# An antibody Fv against the delta subunit of 2-oxoglutarate oxidoreductase

The surface this antibody Fv covers on the delta subunit of a bacterial 2-oxoglutarate oxidoreductase consists mostly of helices and loops, with aromatic side chains lying among polar and charged ones. All structures and outcomes described here are computational predictions, and none comes from an assay.

Target: MAFGKIKEITGVVTINKSWCKGCGFCVNYCPTDALAMSSEYNAKGYHPPFVKSPDDCRNCDFCQTICPEFAIYVTRKAEQEENENA

Starting Fv: VH: DVQLVESGGGLVQPGGSLRLSCTVSGITVSDFRMTWVRQAPGKGLEYIGYISTNGFTLYADSVKGRFTISKDTSKNTVYLQMNSLRAEDTAVYYCARDDKYTIGPDLWGQGTLVTVSS VL: DIQMTQSPSTLSASVGDRVTITCQSSQNVSNNNILSWYQQKPGKAPKLLIYWADSLQSGVPSRFSGSGSGTEFTLTISSLQPDDFATYYCAGRYPFPGVTFGQGTKLEIK

Modelled complex:
């Protein structure tokens, strides 16, 4: 209960994998390391990122700002129920 | 308790090399982005760079090409390899843990002094 | 290149005073609010006080507060205590260069 309230500011990352050209900037510059490069290929033959740790996203917009292809963006997670039970 | 302990500082001649260690206890170093910051005597804080949980590194322009950050997860240790040292590299060198909630260094070591002089 | 300028460089104040320190960034910090404040005493490592411009770190007294957005930020100590005489740094996060510190503000006893 108590620790869940500390995580009030979270974001939801959306990735358009087909637009990505695999530069890795979003992964490198993510301050919480919530992203990683995927082993899969998109249709263009690049490795897009994926969200490895969704709860670590802090809605800082680094990834959205740095992406030259506009293939990734962040939206503030709507107010949500905390995990009330173990 | 979480502790970060820097070591390896000392006196070195210009053009020399030195490797600093940051030994971490209480957390697993590979779970956090780890940062180096230095402070020249009587001066302010200067960001040096980081190593991410994915192994990516970034360096300030003042040290790029001369300094390398690495880690050894089996020893729970982060390293700062400093090459081609100059007098202006004289500083106390701190390692710090970047925290995912604060988005920045929240725990710092005590620092280790590097003096570059002939 | 990003510059972070603190003012004043040195501030003299008495116990009980309200103290204000400002930081000005040459560019918007990430999310307009990823800015931290640190306290450093001589011979010691910096200690985090404020993160996300206005969030108080655990264990930091409530007399410390932060405010601001974008390029201009303020640290306030509402009633100065003897333990608060130290040097204060702001630190901004940016996508490209990582972290940029202000040059510091030394808070001295009057």
């Amino acid at each position: 209960m108590a620790f869940g309230k500390i995580k009030e500011i979270t974001g939801v990352v959306t990735i358009n994998k087909s637009w990505c050209k695999g530069c890795g900037f979003c992964v490198n510059y993510c301050p919480t390391d919530a992203l990683a490069m995927s082993s899969e290929y998109n249709a263009k033959g690049y490795h897009p990122p994926f969200v490895k740790s969704p709860d670590d996203c802090r809605n800082c917009d680094f990834c959205q700002t740095i992406c030259p292809e506009f293939a990734i963006y962040v939206t503030r997670k709507a107010e949500q129920e905390e995990n009330e039970n173990a | 308790d979480v502790q970060l302990v820097e070591s390896g500082g000392g006196l070195v001649q210009p053009g020399g090399s030195l490797r600093l260690s940051c030994t971490v206890s209480g957390i697993t170093v590979s779970d956090f982005r780890m940062t180096w910051v230095r402070q020249a005597p009587g001066k302010g804080l200067e960001y040096i760079g980081y190593i991410s949980t994915n192994g990516f590194t970034l360096y300030a322009d003042s040290v790029k090409g001369r300094f390398t950050i690495s880690k050894d997860t089996s020893k729970n240790t982060v390293y700062l390899q400093m090459n081609s040292l100059r007098a202006e590299d004289t500083a106390v060198y701190y390692c710090a843990r970047d925290d995912k909630y604060t988005i920045g260094p929240d725990l710092w070591g005590q620092g280790t002094l590097v003096t570059v002089s002939s | 290149d990003i510059q972070m300028t603190q003012s004043p460089s040195t501030l003299s104040a008495s116990v009980g005073d309200r103290v204000t320190i400002t930081c000005q960034s040459s560019q918007n910090v990430s999310n307009n609010n990823i800015l931290s404040w640190y306290q450093q005493k001589p011979g010691k490592a910096p200690k985090l006080l404020i993160y996300w411009a206005d969030s108080l770190q655990s264990g930091v007294p409530s007399r410390f507060s932060g405010s601001g957005s974008g390029t201009e930020f303020t640290l306030t100590i509402s009633s100065l205590q003897p333990d608060d005489f130290a040097t204060y740094y702001c630190a901004g996060r940016y996508p490209f260069p990582g972290v940029t510190f202000g040059q510091g503000t030394k808070l001295e006893i009057k």

Numbering is sequential along each chain. Binder residues are marked VH or VL, and unmarked residues belong to the target. Each candidate is compared with the baseline, the best design so far.

## 1. VL position 95

With isoleucine in place of VL Pro95, in CDR-L3, predicted binding is improved. Proline touches only the target's Thr65, whereas isoleucine also reaches Tyr29 and Phe62. Its branched hydrocarbon probably suits these aromatic rings. VH Phe56 gains contact with Tyr29 and VH Tyr101 with Glu8, although hydrogen bonds from VH Tyr50 to Asn28 and VH Thr53 to Lys52 disappear. This candidate becomes the baseline.

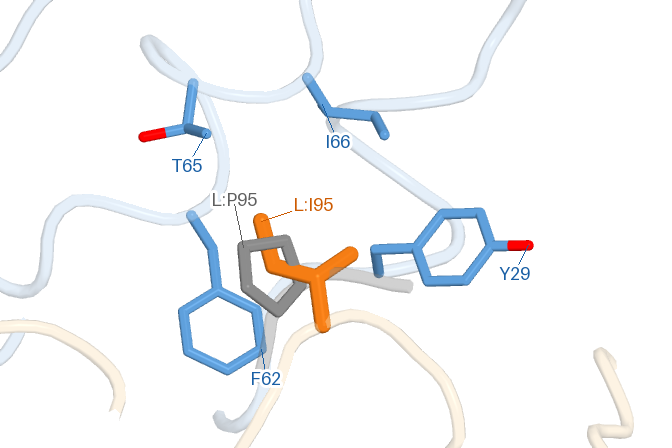
Isoleucine (orange) in place of VL Pro95 (gray), with target residues Tyr29, Phe62, Thr65 and Ile66 in blue. In every panel, a dashed line is a polar contact in that particular model; the discussion ignores those that don't recur across predictions.

## 2. VH position 53 and VL position 95

Arginine in place of VH Thr53, together with proline in place of VL Ile95, gives a predicted loss. The baseline threonine, in CDR-H2, hydrogen-bonds to Asp33, but the candidate has no reliable docked position, so its contacts cannot be read. Restoring proline undoes a helpful edit, leaving arginine's own effect unknown.

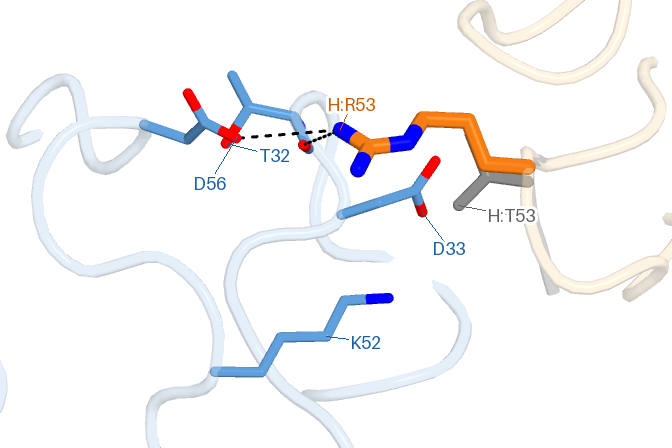
Arginine in place of VH Thr53, with target residues Thr32, Asp33, Lys52 and Asp56.

## 3. VH position 56

Leucine in place of VH Phe56, in CDR-H2, makes predicted binding much weaker. Phenylalanine lies against Asn28 and Tyr29 on a target helix, while the leucine candidate cannot be placed with confidence. A smaller aliphatic group may be a poor substitute for the flat ring.

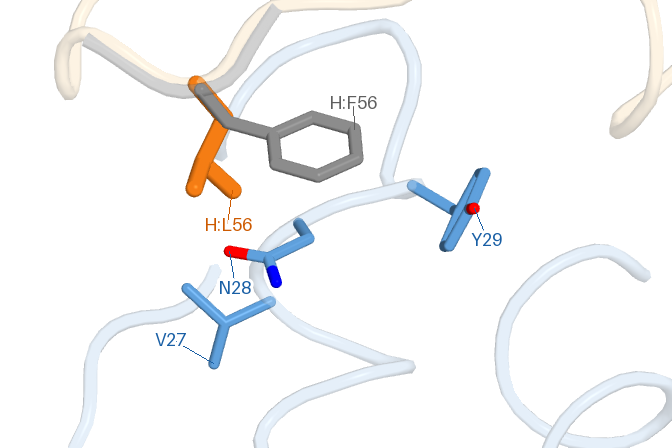
Leucine in place of VH Phe56, laid onto the baseline's pose, with target residues Val27, Asn28 and Tyr29.

## 4. VH position 53

Asparagine in place of VH Thr53 leaves predicted binding essentially unchanged. It still rests against Asp33 and bonds to it through the backbone, but the side-chain hydrogen bond is gone, suggesting that this bond contributes little. Threonine stays.

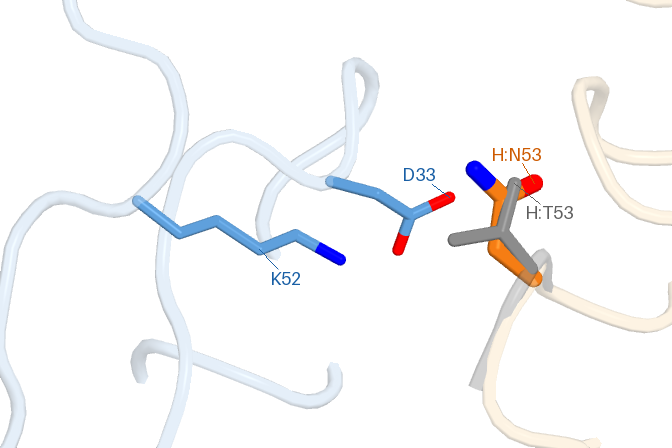
Asparagine in place of VH Thr53, with target residues Asp33 and Lys52.

## 5. VH position 104

Leucine in place of VH Gly104, in CDR-H3, is computed to be about neutral. Neither residue touches the target consistently, so the added bulk finds no partner there. VH Lys100 loses its packing against Asp56 at no evident cost, and glycine is retained.

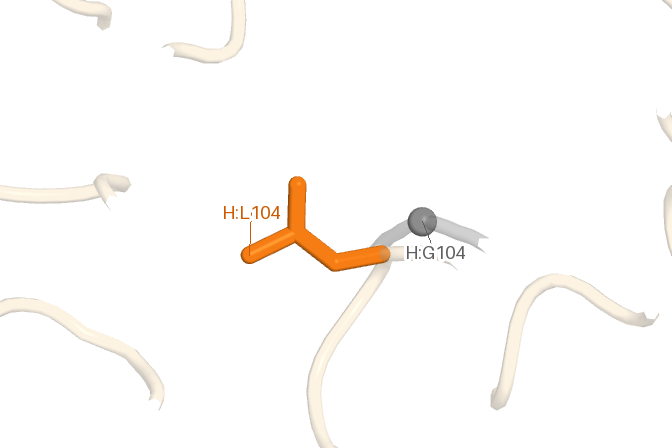
Leucine in place of VH Gly104, with no target residue near enough to draw.

## 6. VL position 93

Leucine in place of VL Arg93, in CDR-L3, is predicted to stabilize the complex. Both side chains meet Phe62, but leucine does so without bringing a charge to a nonpolar surface, a plausible advantage. VL Ser30 also gains a hydrogen bond to the Cys60 backbone.

Meanwhile, VH Arg33 loses its salt bridge to Asp33 and its bond to the Asn28 backbone, and the VH Thr53 backbone releases Asp33. The edit is carried forward.

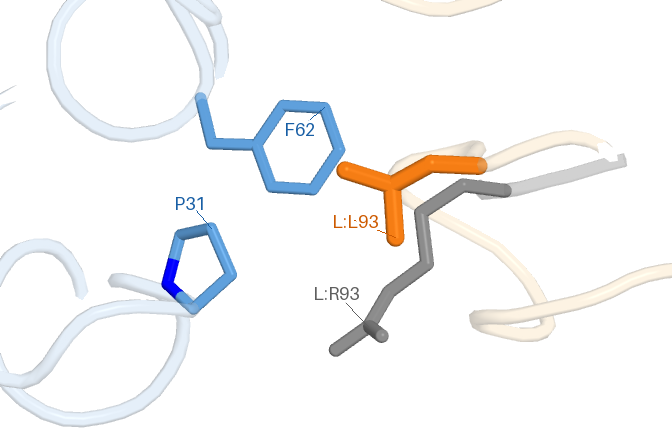
Leucine in place of VL Arg93, with target residues Pro31 and Phe62.

## 7. VH position 32

With tyrosine in place of VH Phe32, in CDR-H1, predicted binding is about the same. Neither ring makes lasting contact with the target, and the added hydroxyl finds no partner on it. The baseline keeps phenylalanine.

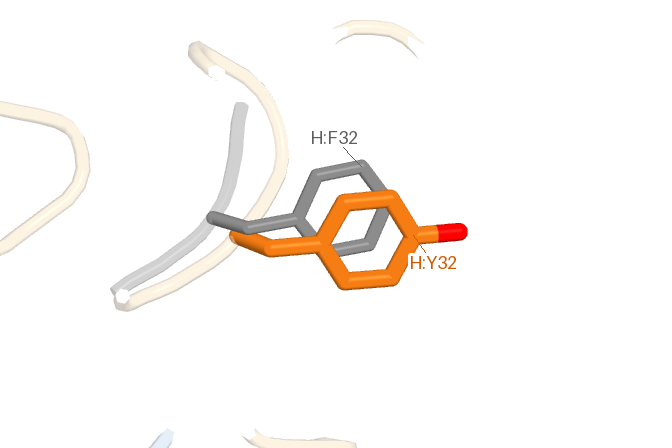
Tyrosine in place of VH Phe32, with no target residue within drawing range.

## 8. VH position 52 and VL position 29

Asparagine in place of VH Ser52 and isoleucine in place of VL Val29 together bring a predicted gain. In CDR-H2, serine only grazes Asn28, whereas the longer asparagine hydrogen-bonds to its backbone. VL position 29, in CDR-L1, makes no steady contact in either form.

Nearby, however, VL Asn31 now packs against Cys60 and hydrogen-bonds to Asp61 and the Asn59 backbone, while VL Ser30 gives up its bond to Cys60. Isoleucine may reshape this loop, but the two edits cannot be credited separately. Both enter the baseline.

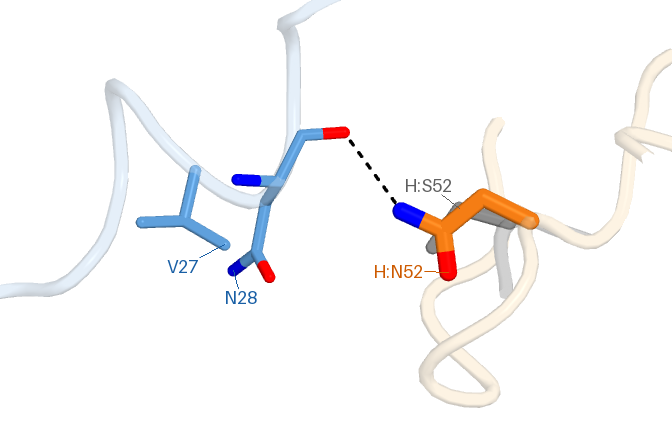
Asparagine in place of VH Ser52, with target residues Val27 and Asn28.

## 9. VH position 56

Tyrosine in place of VH Phe56 is computed to be strongly unfavorable. The ring trades its contact with Tyr29 for one with Val27, and VL Asn31 loses interactions with Asn59, Cys60 and Asp61. VH Arg33 regains its salt bridge and VH Tyr50 its bonds to Asn28, without making up the difference. The hydroxyl may shift how the whole Fv sits. Taken with the leucine result, this suggests a site closely fitted to phenylalanine.

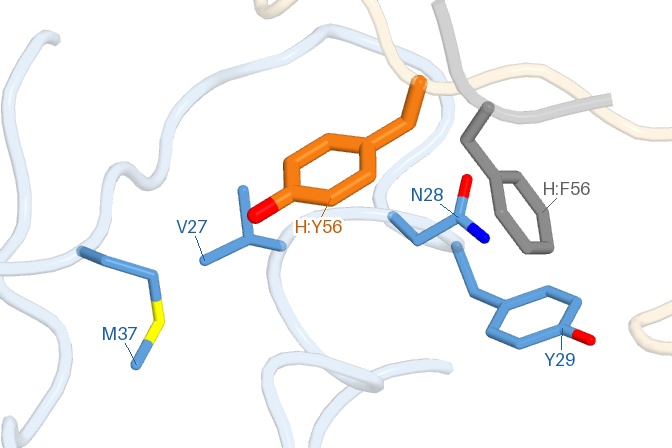
Tyrosine in place of VH Phe56, with target residues Val27, Asn28, Tyr29 and Met37.

## 10. VL position 30

Predicted binding is greatly reduced by valine in place of VL Ser30, in CDR-L1. Valine keeps serine's contact with Phe62 and adds one with Cys60, but neighboring VL Asn31 loses its hydrogen bonds to Asn59 and Asp61. The branched side chain probably crowds this loop. Contacts gained by VH Arg33, VH Tyr50 and VH Asn52 do not compensate.

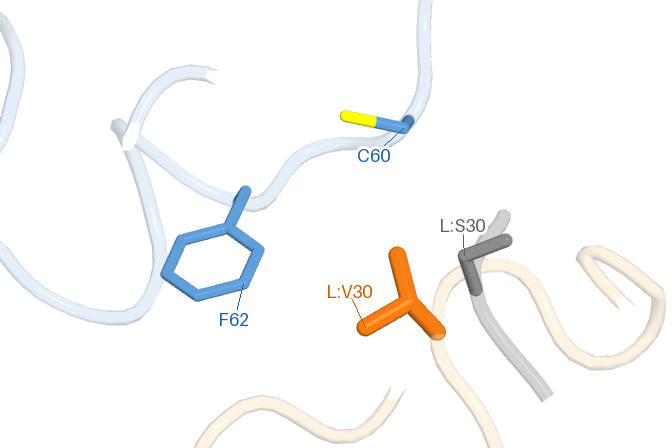
Valine in place of VL Ser30, with target residues Cys60 and Phe62.

## 11. VH position 103

Aspartate in place of VH Ile103, in CDR-H3, weakens predicted binding. Isoleucine nestles against Pro31, Thr32 and Arg58, while aspartate merely brushes the last two and forms no salt bridge. This site appears to value nonpolar packing over a charge complementary to the arginine.

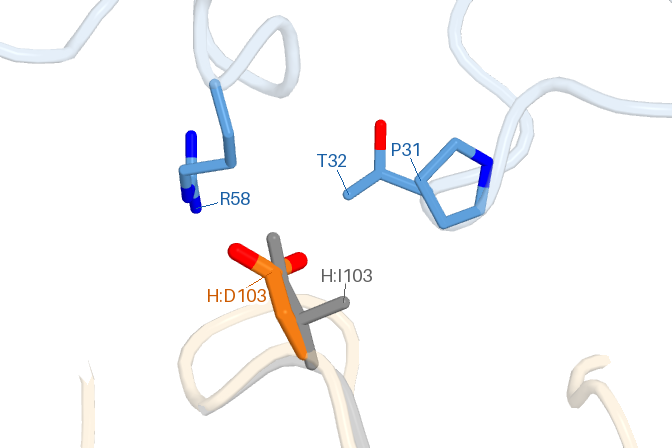
Aspartate in place of VH Ile103, with target residues Pro31, Thr32 and Arg58.

## 12. VH positions 56 and 103

Combining tyrosine in place of VH Phe56 with leucine in place of VH Ile103 produces a large predicted loss. Tyrosine again leaves Tyr29 for Val27, and VL Asn31 again loses interactions with the Asn59 to Asp61 loop. Leucine retains Pro31 and Arg58 but misses Thr32. Since tyrosine alone causes a large loss, the result says little about leucine.

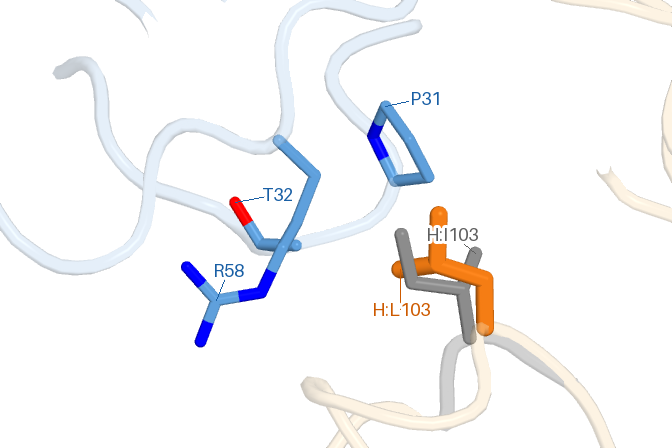
Leucine in place of VH Ile103, with target residues Pro31, Thr32 and Arg58.

## 13. VH position 33

Valine in place of VH Arg33, in CDR-H1, is predicted to destabilize the complex severely. The baseline arginine packs against Pro31, which the short valine scarcely reaches. VL Asn31 also loses contacts with Cys60, Asp61 and the Asn59 backbone, gaining only a bond to the Asn59 side chain. Arginine's reach may therefore help seat the Fv even without a salt bridge.

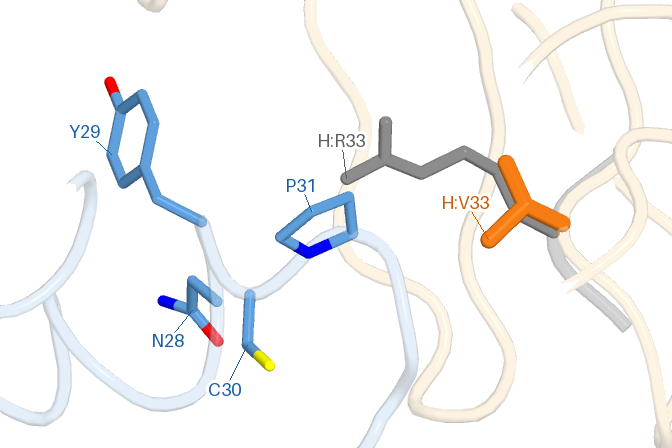
Valine in place of VH Arg33, with target residues Asn28, Tyr29, Cys30 and Pro31.

## 14. VH positions 58 and 103

With phenylalanine in place of both VH Leu58 and VH Ile103, predicted binding is reduced. VH position 58, in CDR-H2, still meets Tyr29, while the ring at VH position 103 keeps Thr32 and Arg58 but exchanges Pro31 for Cys60. VL Asn31 loses Asp61, and VL Asn32 loses Ile9. The extra bulk may displace CDR-L1, though either ring could be responsible.

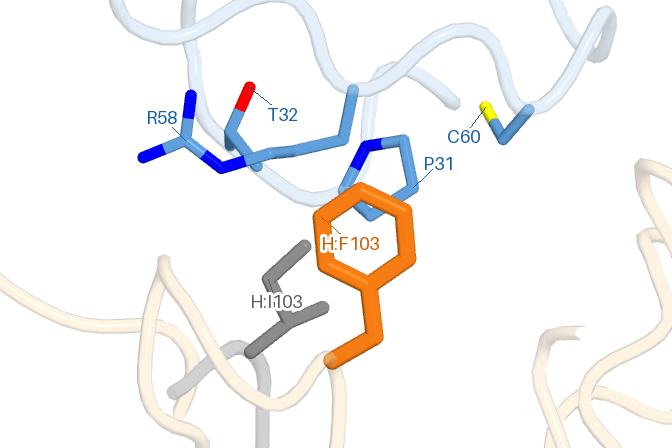
Phenylalanine in place of VH Ile103, with target residues Pro31, Thr32, Arg58 and Cys60.

## 15. VH position 100

Glycine in place of VH Lys100, in CDR-H3, is computed to be unfavorable. Lysine lies along Thr32 and forms a salt bridge with Asp56, whereas glycine only skims Pro31 and Thr32. Losing both the packing and the charge pair is the likely cause, and greater loop flexibility may contribute.

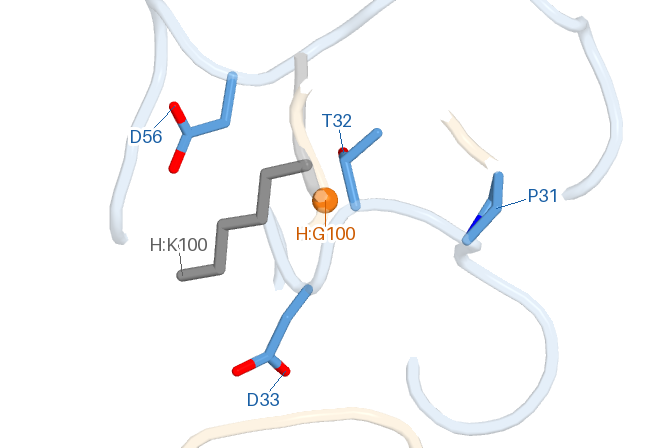
Glycine in place of VH Lys100, with target residues Pro31, Thr32, Asp33 and Asp56.

## The final design

Candidate 8 is the best overall, carrying VH Asn52, VL Ile29, VL Leu93 and VL Ile95. Its predicted binding is much stronger than that of the starting Fv, with moderate confidence in the modelled interface.

Final Fv: VH: DVQLVESGGGLVQPGGSLRLSCTVSGITVSDFRMTWVRQAPGKGLEYIGYINTNGFTLYADSVKGRFTISKDTSKNTVYLQMNSLRAEDTAVYYCARDDKYTIGPDLWGQGTLVTVSS VL: DIQMTQSPSTLSASVGDRVTITCQSSQNISNNNILSWYQQKPGKAPKLLIYWADSLQSGVPSRFSGSGSGTEFTLTISSLQPDDFATYYCAGLYIFPGVTFGQGTKLEIK

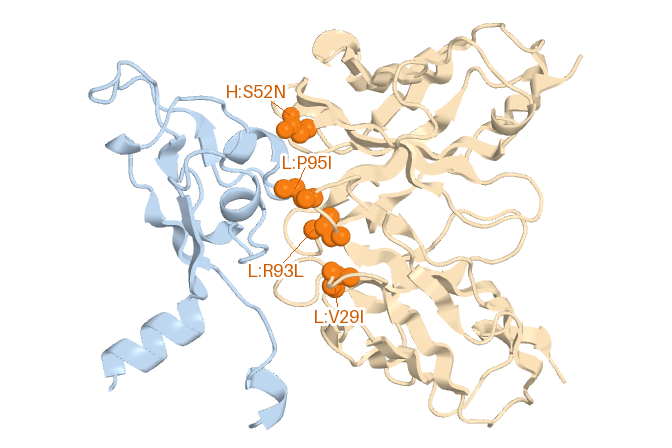
The final complex, with the target pale blue, the binder pale orange and side chains that differ from the start as orange spheres.

## What the target wants from a binder

The predictions favor nonpolar side chains around the target's Tyr29, Pro31 and Phe62: phenylalanine at VH 56, isoleucine at VH 103 and VL 95, and leucine at VL 93. They also favor long basic residues at VH 33, against Pro31, and at VH 100, paired with Asp56.

The preferred polar contacts run from VH Asn52 to the Asn28 backbone and from VL Asn31 and VL Asn32 to the Arg58 to Asp61 loop, with a small serine alongside at VL 30. Several large predicted losses coincide with disruption of the VL Asn31 contacts, even when hydrogen bonds appear elsewhere.

On these predictions, the edits to avoid are leucine or tyrosine at VH 56, valine at VL 30 or VH 33, aspartate at VH 103, glycine at VH 100, and paired phenylalanines at VH 58 and 103.